Client: The target is a YgiT-type zinc finger domain protein from Euryarchaeota: MKCVICKHGELIPGVTSLLFEKNNSTVVIKSVPVHVCDNCGESYVPDETAEKIMALVESVEKQGIIIDVRNFSSEVPAVCS

The starting antibody Fv, numbered sequentially along each chain, is: VH: QVQLVQSGAEVKKPGSSVKVSCKASGGIIKVLAISWVRQAPGQGLEWMGWINLIEGNTNYAQKFQGRVIITADESSNTAYMELNSLKSEDTAVYYCAKHPREYAVSLQKLYFVGMKIWGQGTMVTVSS VL: DIVLTQTPLSLPVSLGDQASISCRSSQSVVDSEGNTWLHWYLQKPGQSPKLLIYKVSNRASGVPDRFSGSGSGTDFTLKISRVEAEDLGVYFCSQDLDPSSFTFGAGTKLELK

The two are predicted to dock like this:
Amino acid sequence: MKCVICKHGELIPGVTSLLFEKNNSTVVIKSVPVHVCDNCGESYVPDETAEKIMALVESVEKQGIIIDVRNFSSEVPAVCS
Amino acid sequence: QVQLVQSGAEVKKPGSSVKVSCKASGGIIKVLAISWVRQAPGQGLEWMGWINLIEGNTNYAQKFQGRVIITADESSNTAYMELNSLKSEDTAVYYCAKHPREYAVSLQKLYFVGMKIWGQGTMVTVSS
Amino acid sequence: DIVLTQTPLSLPVSLGDQASISCRSSQSVVDSEGNTWLHWYLQKPGQSPKLLIYKVSNRASGVPDRFSGSGSGTDFTLKISRVEAEDLGVYFCSQDLDPSSFTFGAGTKLELK
């Protein structure tokens, strides 16, 4: 897949740390799996990873947690199917 | 992986309304972008509109403006499509579909790309 | 609205054939950043549509590499290098450039001759 920004690089697997703020909560998630442009270095959070992150941030905020720092886990707290 | 489960088939009279539900599982509706697409028997796909709560947008195709209402309920994790003033031409299978997103980190820009996860479809029959 | 014209509307094939389906848009589906918002779906009989190719040439997860997309501007092509029985159904191109006006092509039925 070609990079959207530079339009020249290929997207390759990588990791990054991300910080999200929602209301009074701050969530720092380390070692997030991303796709990185091998030409310009831009990082992209894939859809399924972004969904897990947004669900986590929502959960942290609803629990009233002020700050949460963790490593990314593909096993986000269970949501009934 | 998000799954979308739609309400069951309905038979309606002309002039009435229908409200089709689309329940999300494996995800939270508030962080999704959901389109509604219909398919009349033997016909192609027709986009009706979408709801994107992340950006606070609801958009309707011009053909359905004024007749369609698309909503979402966070407490039940369900999106809805209501179509009013039904005609026989509204007989179709109605699908809900999730738009995947990609987030470009340094741009802080969100892209919605196609419709990847589809509900099973809801047949709505409008006949007198 | 952006009109998508698919050709052919019906494509009879034998298993193992190469298949090629065309989609032409009535106006550009390229945004100001150079992204082309043209996608392909397959609807197998009795099933919901499935996303095959997004943004012209990117295969969705789980889509075999015998599927490829190409094109630019207003002219786009989906190719299947070797048709298998599971590939039969109706193929739709779509565009979502304008968030208030998503459209689909009329569909191309890939069927055994």
């Amino acid at each position: 897949m070609k990079c959207v920004i530079c339009k020249h690089g290929e997207l390759i697997p990588g990791v990054t740390s991300l910080l999200f703020e929602k209301n009074n909560s701050t969530v720092v998630i380390k070692s997030v799996p991303v796709h990185v442009c091998d030409n310009c270095g831009e990082s992209y959070v894939p859809d399924e990873t972004a969904e897990k992150i947004m669900a986590l941030v929502e959960s942290v905020e609803k629990q009233g947690i002020i700050i949460d720092v963790r490593n990314f886990s593909s096993e986000v707290p269970a949501v009934c199917s | 992986q998000v799954q979308l489960v739609q309400s069951g088939a309905e038979v309606k009279k002309p002039g009435s309304s229908v409200k089709v539900s689309c329940k999300a599982s494996g995800g939270i509706i508030k962080v999704l972008a959901i389109s509604w697409v219909r398919q009349a028997p033997g016909q192609g796909l027709e986009w009706m509109g979408w709801i994107n709560l992340i950006e606070g947008n609801t958009n309707y195709a011009q053909k359905f403006q004024g007749r369609v209402i698309i909503t979402a309920d966070e407490s039940s994790n369900t999106a809805y499509m209501e179509l009013n003033s039904l005609k026989s031409e509204d007989t179709a299978v109605y699908y809900c579909a999730k738009h995947p997103r990609e987030y470009a980190v340094s741009l802080q820009k969100l892209y919605f790309v196609g419709m990847k996860i589809w509900g099973q479809g809801t047949m709505v029959t409008v006949s007198s | 609205d952006i009109v998508l014209t698919q050709t052919p509307l019906s494509l009879p094939v034998s298993l193992g054939d190469q298949a090629s389906i065309s989609c032409r848009s009535s106006q550009s589906v390229v945004d100001s950043e150079g992204n082309t918002w043209l996608h392909w779906y397959l609807q197998k009989p009795g099933q919901s549509p499935k996303l095959l190719i997004y943004k012209v040439s990117n295969r969705a997860s789980g889509v075999p590499d015998r599927f490829s997309g190409s094109g630019s501007g207003t002219d786009f092509t989906l190719k299947i290098s070797r048709v298998e029985a599971e590939d039969l159904g109706v193929y739709f191109c779509s565009q979502d450039l304008d968030p208030s006006s998503f459209t689909f092509g009329a569909g191309t039925k890939l069927e055994l001759k």

Consultant: All structures and outcomes here are computed predictions, not measurements.

Client: Does H:L32->Y + L:E33->Q, in heavy-chain CDR-H1 and light-chain CDR-L1, make a better or worse binder?

Consultant: The starting design has no reliable pose, so the original contacts are unknown. The prediction is a worse binder. Its pose is also uncertain, leaving the drop unexplained, and the start remains our reference.

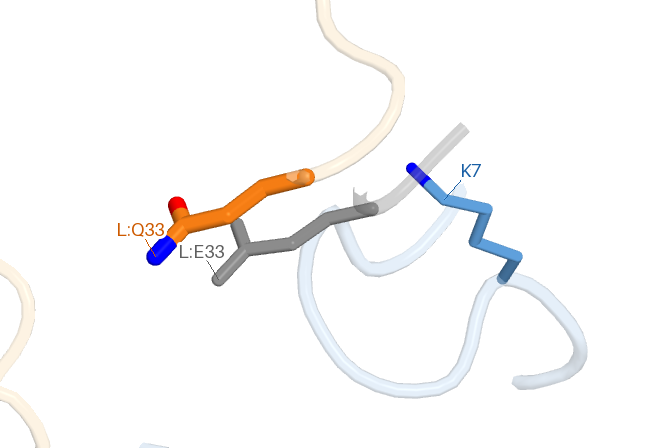
L:E33->Q is shown with target K7, with the old side chain gray, the new one orange and the target blue. Each close-up shows one of several predicted models, with close polar atoms joined by dashes; the discussion ignores those that don't recur across predictions.

Client: How does H:I28->K, in CDR-H1, compare with the reference in affinity?

Consultant: The isoleucine's partners are likewise unknown. The variant is predicted to fall short. A charge replaces a hydrophobic side chain, but no dependable pose shows whether that is why.

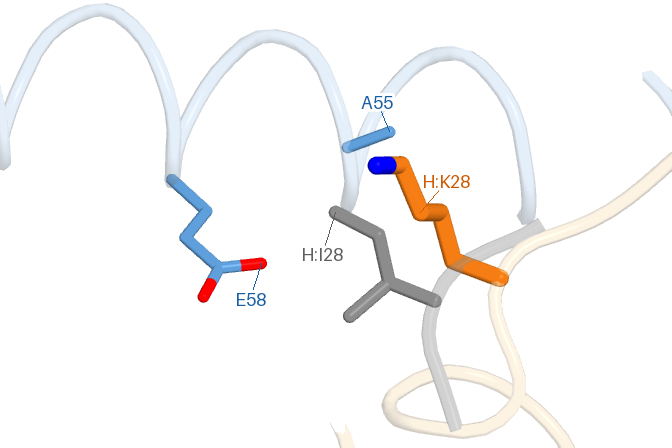
H:I28->K is shown with target A55 and E58.

Client: I'm deciding whether to order H:A104->I, in CDR-H3, where the alanine has no established contacts. Does it bind better or worse?

Consultant: Better; predicted binding improves. A credible pose emerges, with H:I104 against target I5, E42 and Y44. The larger hydrophobic side chain probably covers surface that alanine cannot reach. This becomes the reference.

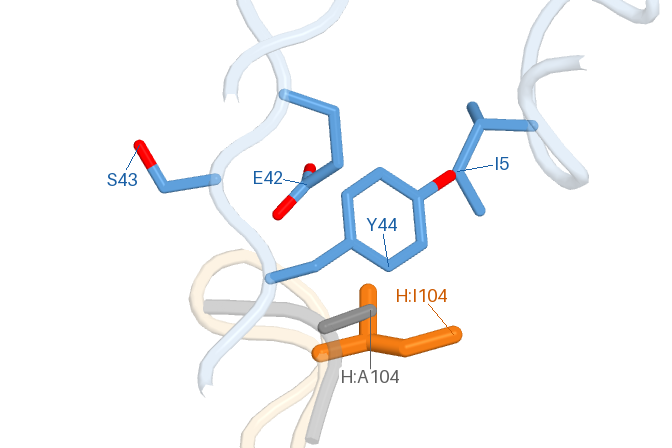
H:A104->I is shown with target I5, E42, S43 and Y44.

Client: H:V31 rests on target M54, while H:E102 grazes target M1 and V45. Is H:V31->I + H:E102->S a better or worse binder?

Consultant: A worse binder is expected, and the pose becomes uncertain again. Either mutation could be responsible.

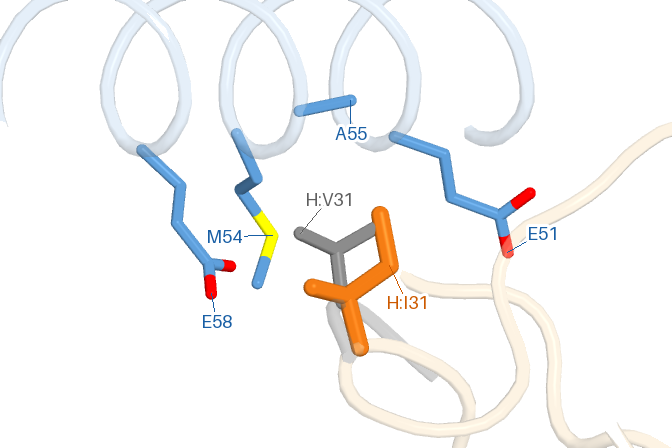
H:V31->I is shown with target E51, M54, A55 and E58.

Client: How does H:Y103->K compare? The tyrosine lies against target F20 and V45, and its backbone hydrogen-bonds to that of V45.

Consultant: It falls far short of the reference in predicted affinity, with no reliable pose. A charged lysine is probably a poor substitute for an aromatic ring on this hydrophobic strand surface.

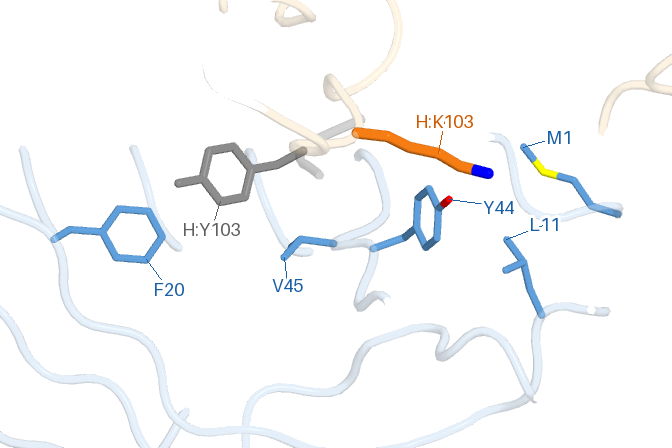
H:Y103->K, laid onto the earlier design's pose, is shown with target M1, L11, F20, Y44 and V45.

Client: H:S106 hydrogen-bonds to target E42 through both backbone and side chain. Would H:S106->W bind better or worse?

Consultant: Worse; modelled binding drops. Tryptophan keeps the backbone bond and leans on E42, but loses the side-chain bond. H:R101 also loses its salt bridge to target D47 and its packing on E51, H:L110 leaves target M54, and H:K30 nears the like-charged target K62. The bulky ring may shift the loop.

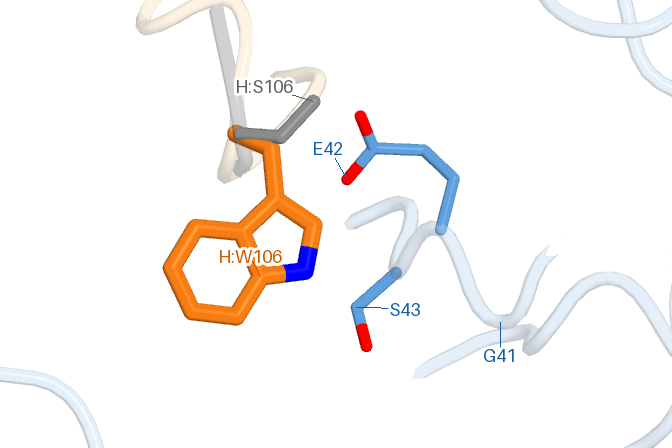
H:S106->W is shown with target G41, E42 and S43.

Client: Does H:P100->R + H:Y103->L make a better or worse binder? The proline touches target D47, and the tyrosine covers target F20 and V45.

Consultant: A worse binder, by prediction. Both replacements keep those contacts, including the backbone bond, and H:K116 gains a salt bridge to target D47. The contacts therefore don't explain the drop, and neither mutation can be singled out.

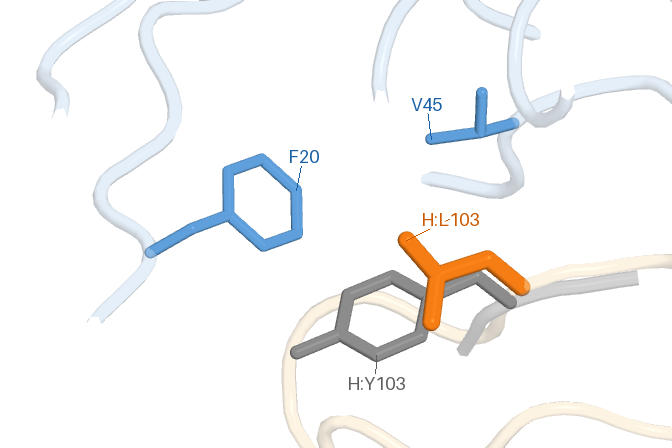
H:Y103->L is shown with target F20 and V45.

Client: L:N58, in CDR-L2, just brushes target M1. How does L:N58->D compare with the reference?

Consultant: Its computed affinity matches closely. Aspartate brushes M1 too, so the contact is probably too marginal for the charge to matter. The reference stays.

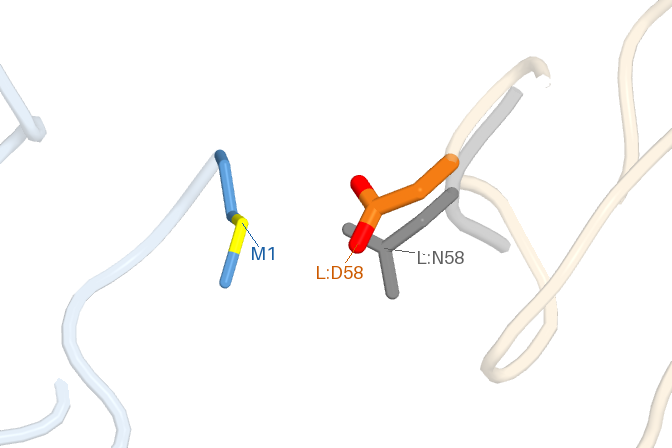
L:N58->D is shown with target M1.

Client: I'm considering H:P100->Q, replacing the CDR-H3 proline that sits against target D47. Better or worse?

Consultant: Better; binding is predicted to improve, and the mutation carries forward. Glutamine sits against the same residue, so the contacts offer no clear reason. Freeing the backbone might help, though the earlier arginine variant shows that removing proline guarantees nothing.

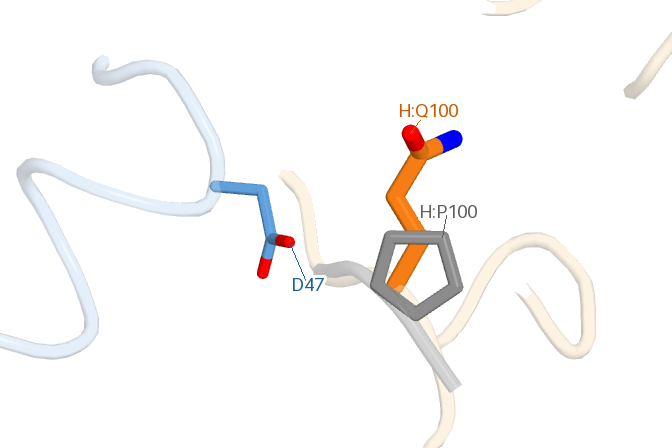
H:P100->Q is shown with target D47.

Client: H:V31 now contacts M54 and A55 on the target's helix. Does H:V31->P give a better or worse binder?

Consultant: A far worse binder is predicted. Proline keeps only M54. Also gone are the H:L32 contact and H:K98 salt bridge with target E51, and the H:I104 contact with target I5. Proline's constrained backbone may distort CDR-H1 and unsettle its neighbors.

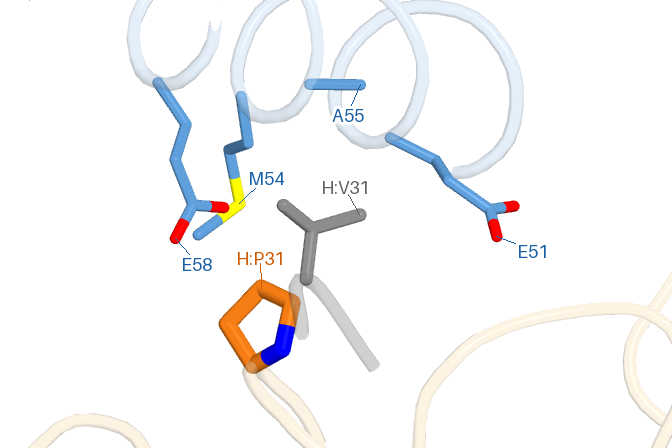
H:V31->P is shown with target E51, M54, A55 and E58.

Client: How does H:G26->R + H:V31->P compare? In CDR-H1, the glycine skims target E51, while the valine meets target M54 and A55.

Consultant: It is expected to fall far short of the reference, and no trustworthy pose remains. Proline alone is already damaging, and arginine evidently fails to rescue it.

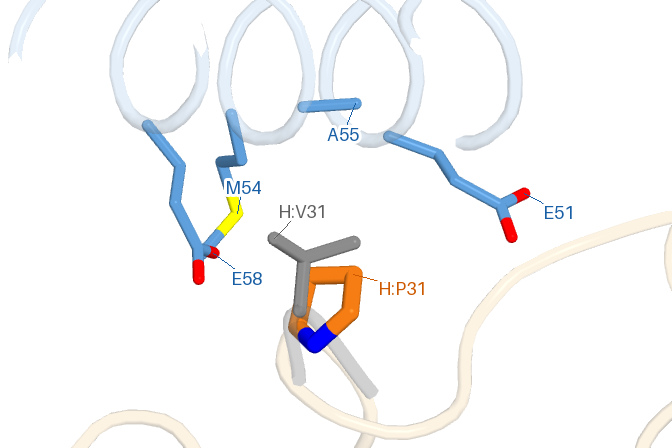
H:V31->P, from the paired variant, is shown with target E51, M54, A55 and E58.

Client: Neither L:E33 nor the framework residue L:W37 touches the target consistently. Would L:E33->D + L:W37->Y bind better or worse?

Consultant: Better; computed binding improves, making this the reference. L:D33 grazes target V4, while L:Y37 has no consistent contact. Elsewhere, H:I28 gains packing against target E58, although H:K30 approaches the like-charged target K22. The benefit may be indirect, through how the antibody sits, and cannot be assigned to either mutation.

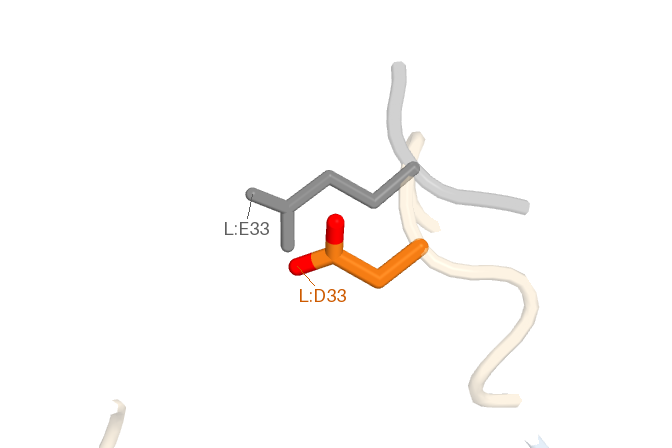
L:E33->D is shown with no target residue close enough to draw.

Client: H:R101 lies along target D47, A50, E51 and M54, with salt bridges to both acids and backbone hydrogen bonds to D47. Is H:R101->H a better or worse binder?

Consultant: Neither; it stays comparable in the prediction and is not adopted. Histidine keeps the backbone bonds and the packing on D47 and E51. The salt bridges and remaining packing go, as do the contacts of H:E102 with target Y44 and H:I104 with target I5. Backbone bonding may matter more here than charge.

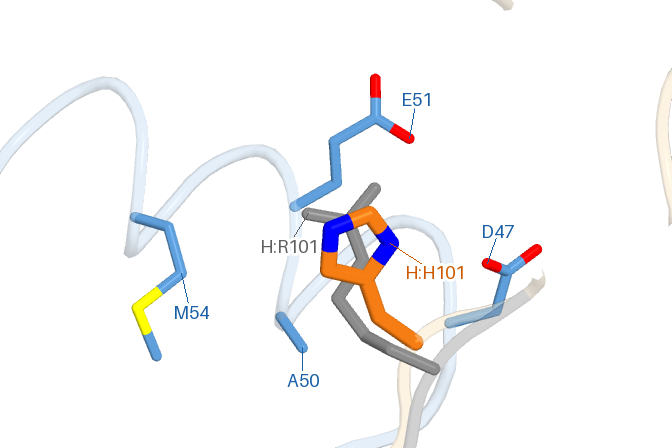
H:R101->H is shown with target D47, A50, E51 and M54.

Client: How does H:I54->L + H:S106->Y compare? The CDR-H2 isoleucine touches target M54, and the serine hydrogen-bonds to target E42.

Consultant: Its modelled affinity falls far short. Leucine reaches target M54 and E58, but tyrosine keeps only the backbone bond to E42. H:I28 leaves target A55 and E58, H:Q1 loses its hydrogen bond to target E48, and H:K30 nears target K62. As with tryptophan, a ring replacing H:S106 may be the problem, though leucine could contribute.

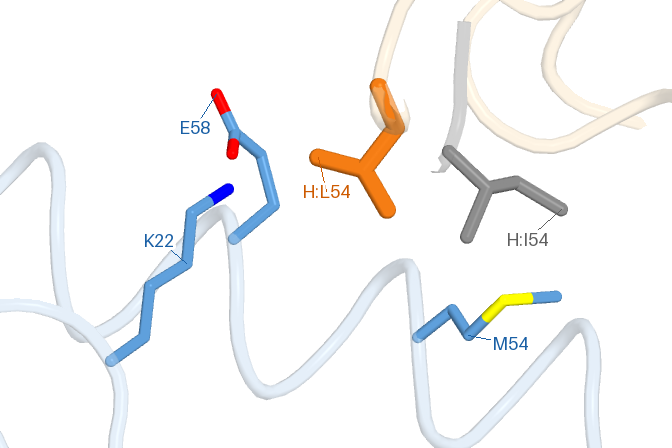
H:I54->L is shown with target K22, M54 and E58.

Client: I'm weighing H:R101->H + L:N35->H. The arginine bridges to target D47 and E51, and the CDR-L1 asparagine scarcely reaches target V4. Better or worse?

Consultant: Neither; predicted binding is about the same, so the reference stands. H:H101 keeps its backbone bonds, adds a hydrogen bond to D47 and touches E51, without salt bridges. L:H35 settles against V4, while H:Q1 loses its bond to target E48 and H:I54 leaves target M54. Gains and losses may cancel.

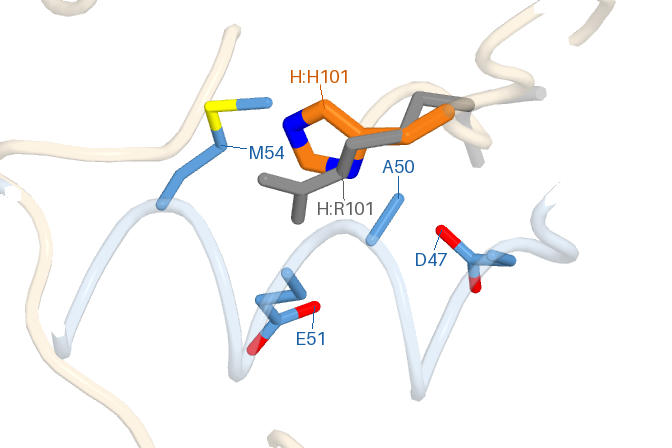
H:R101->H, from the paired variant, is shown with target D47, A50, E51 and M54.

Client: Which design is best overall?

Consultant: The one carrying H:P100->Q + H:A104->I + L:E33->D + L:W37->Y. It is predicted to bind far better than the start, with a confidently modelled interface. Its sequence is: VH: QVQLVQSGAEVKKPGSSVKVSCKASGGIIKVLAISWVRQAPGQGLEWMGWINLIEGNTNYAQKFQGRVIITADESSNTAYMELNSLKSEDTAVYYCAKHQREYIVSLQKLYFVGMKIWGQGTMVTVSS VL: DIVLTQTPLSLPVSLGDQASISCRSSQSVVDSDGNTYLHWYLQKPGQSPKLLIYKVSNRASGVPDRFSGSGSGTDFTLKISRVEAEDLGVYFCSQDLDPSSFTFGAGTKLELK

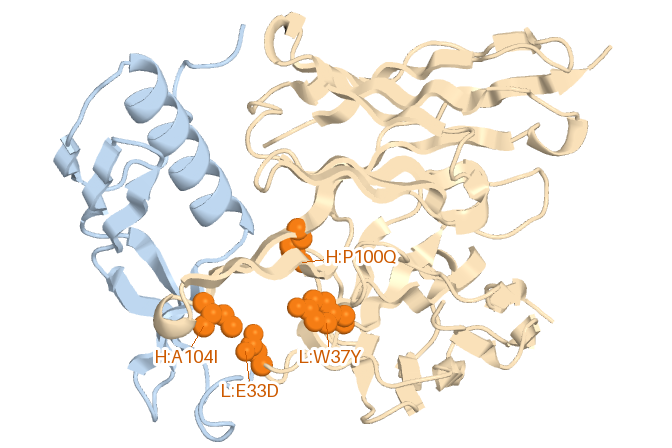
The final complex is shown with the target pale blue, the binder pale orange and the side chains that differ from the start as orange spheres.

Client: What does this target want from a binder?

Consultant: The predictions favor a CDR-H3 that follows target E42 through D47, with H:R101, H:Y103 and H:V105 bonding backbone to backbone with target D47, V45 and S43. Along that stretch, they favor isoleucine at H:104 against target I5 and Y44, tyrosine at H:103 over target F20 and V45, and a small hydrogen-bonding serine at H:106 beside target E42.

On the target's helix, acidic D47 and E51 are met by H:K98, H:R101 and H:K116, although histidine serves comparably at H:101. Glutamine is preferred to proline at H:100. Hydrophobic H:I28, H:V31, H:I54 and H:L110 cover the area around target M54 and A55. The light chain makes little contact, yet L:D33 and L:Y37 are favored as a pair.

The predictions argue most strongly against proline at H:31 and lysine at H:103, and also against lysine at H:28 and bulky rings at H:106.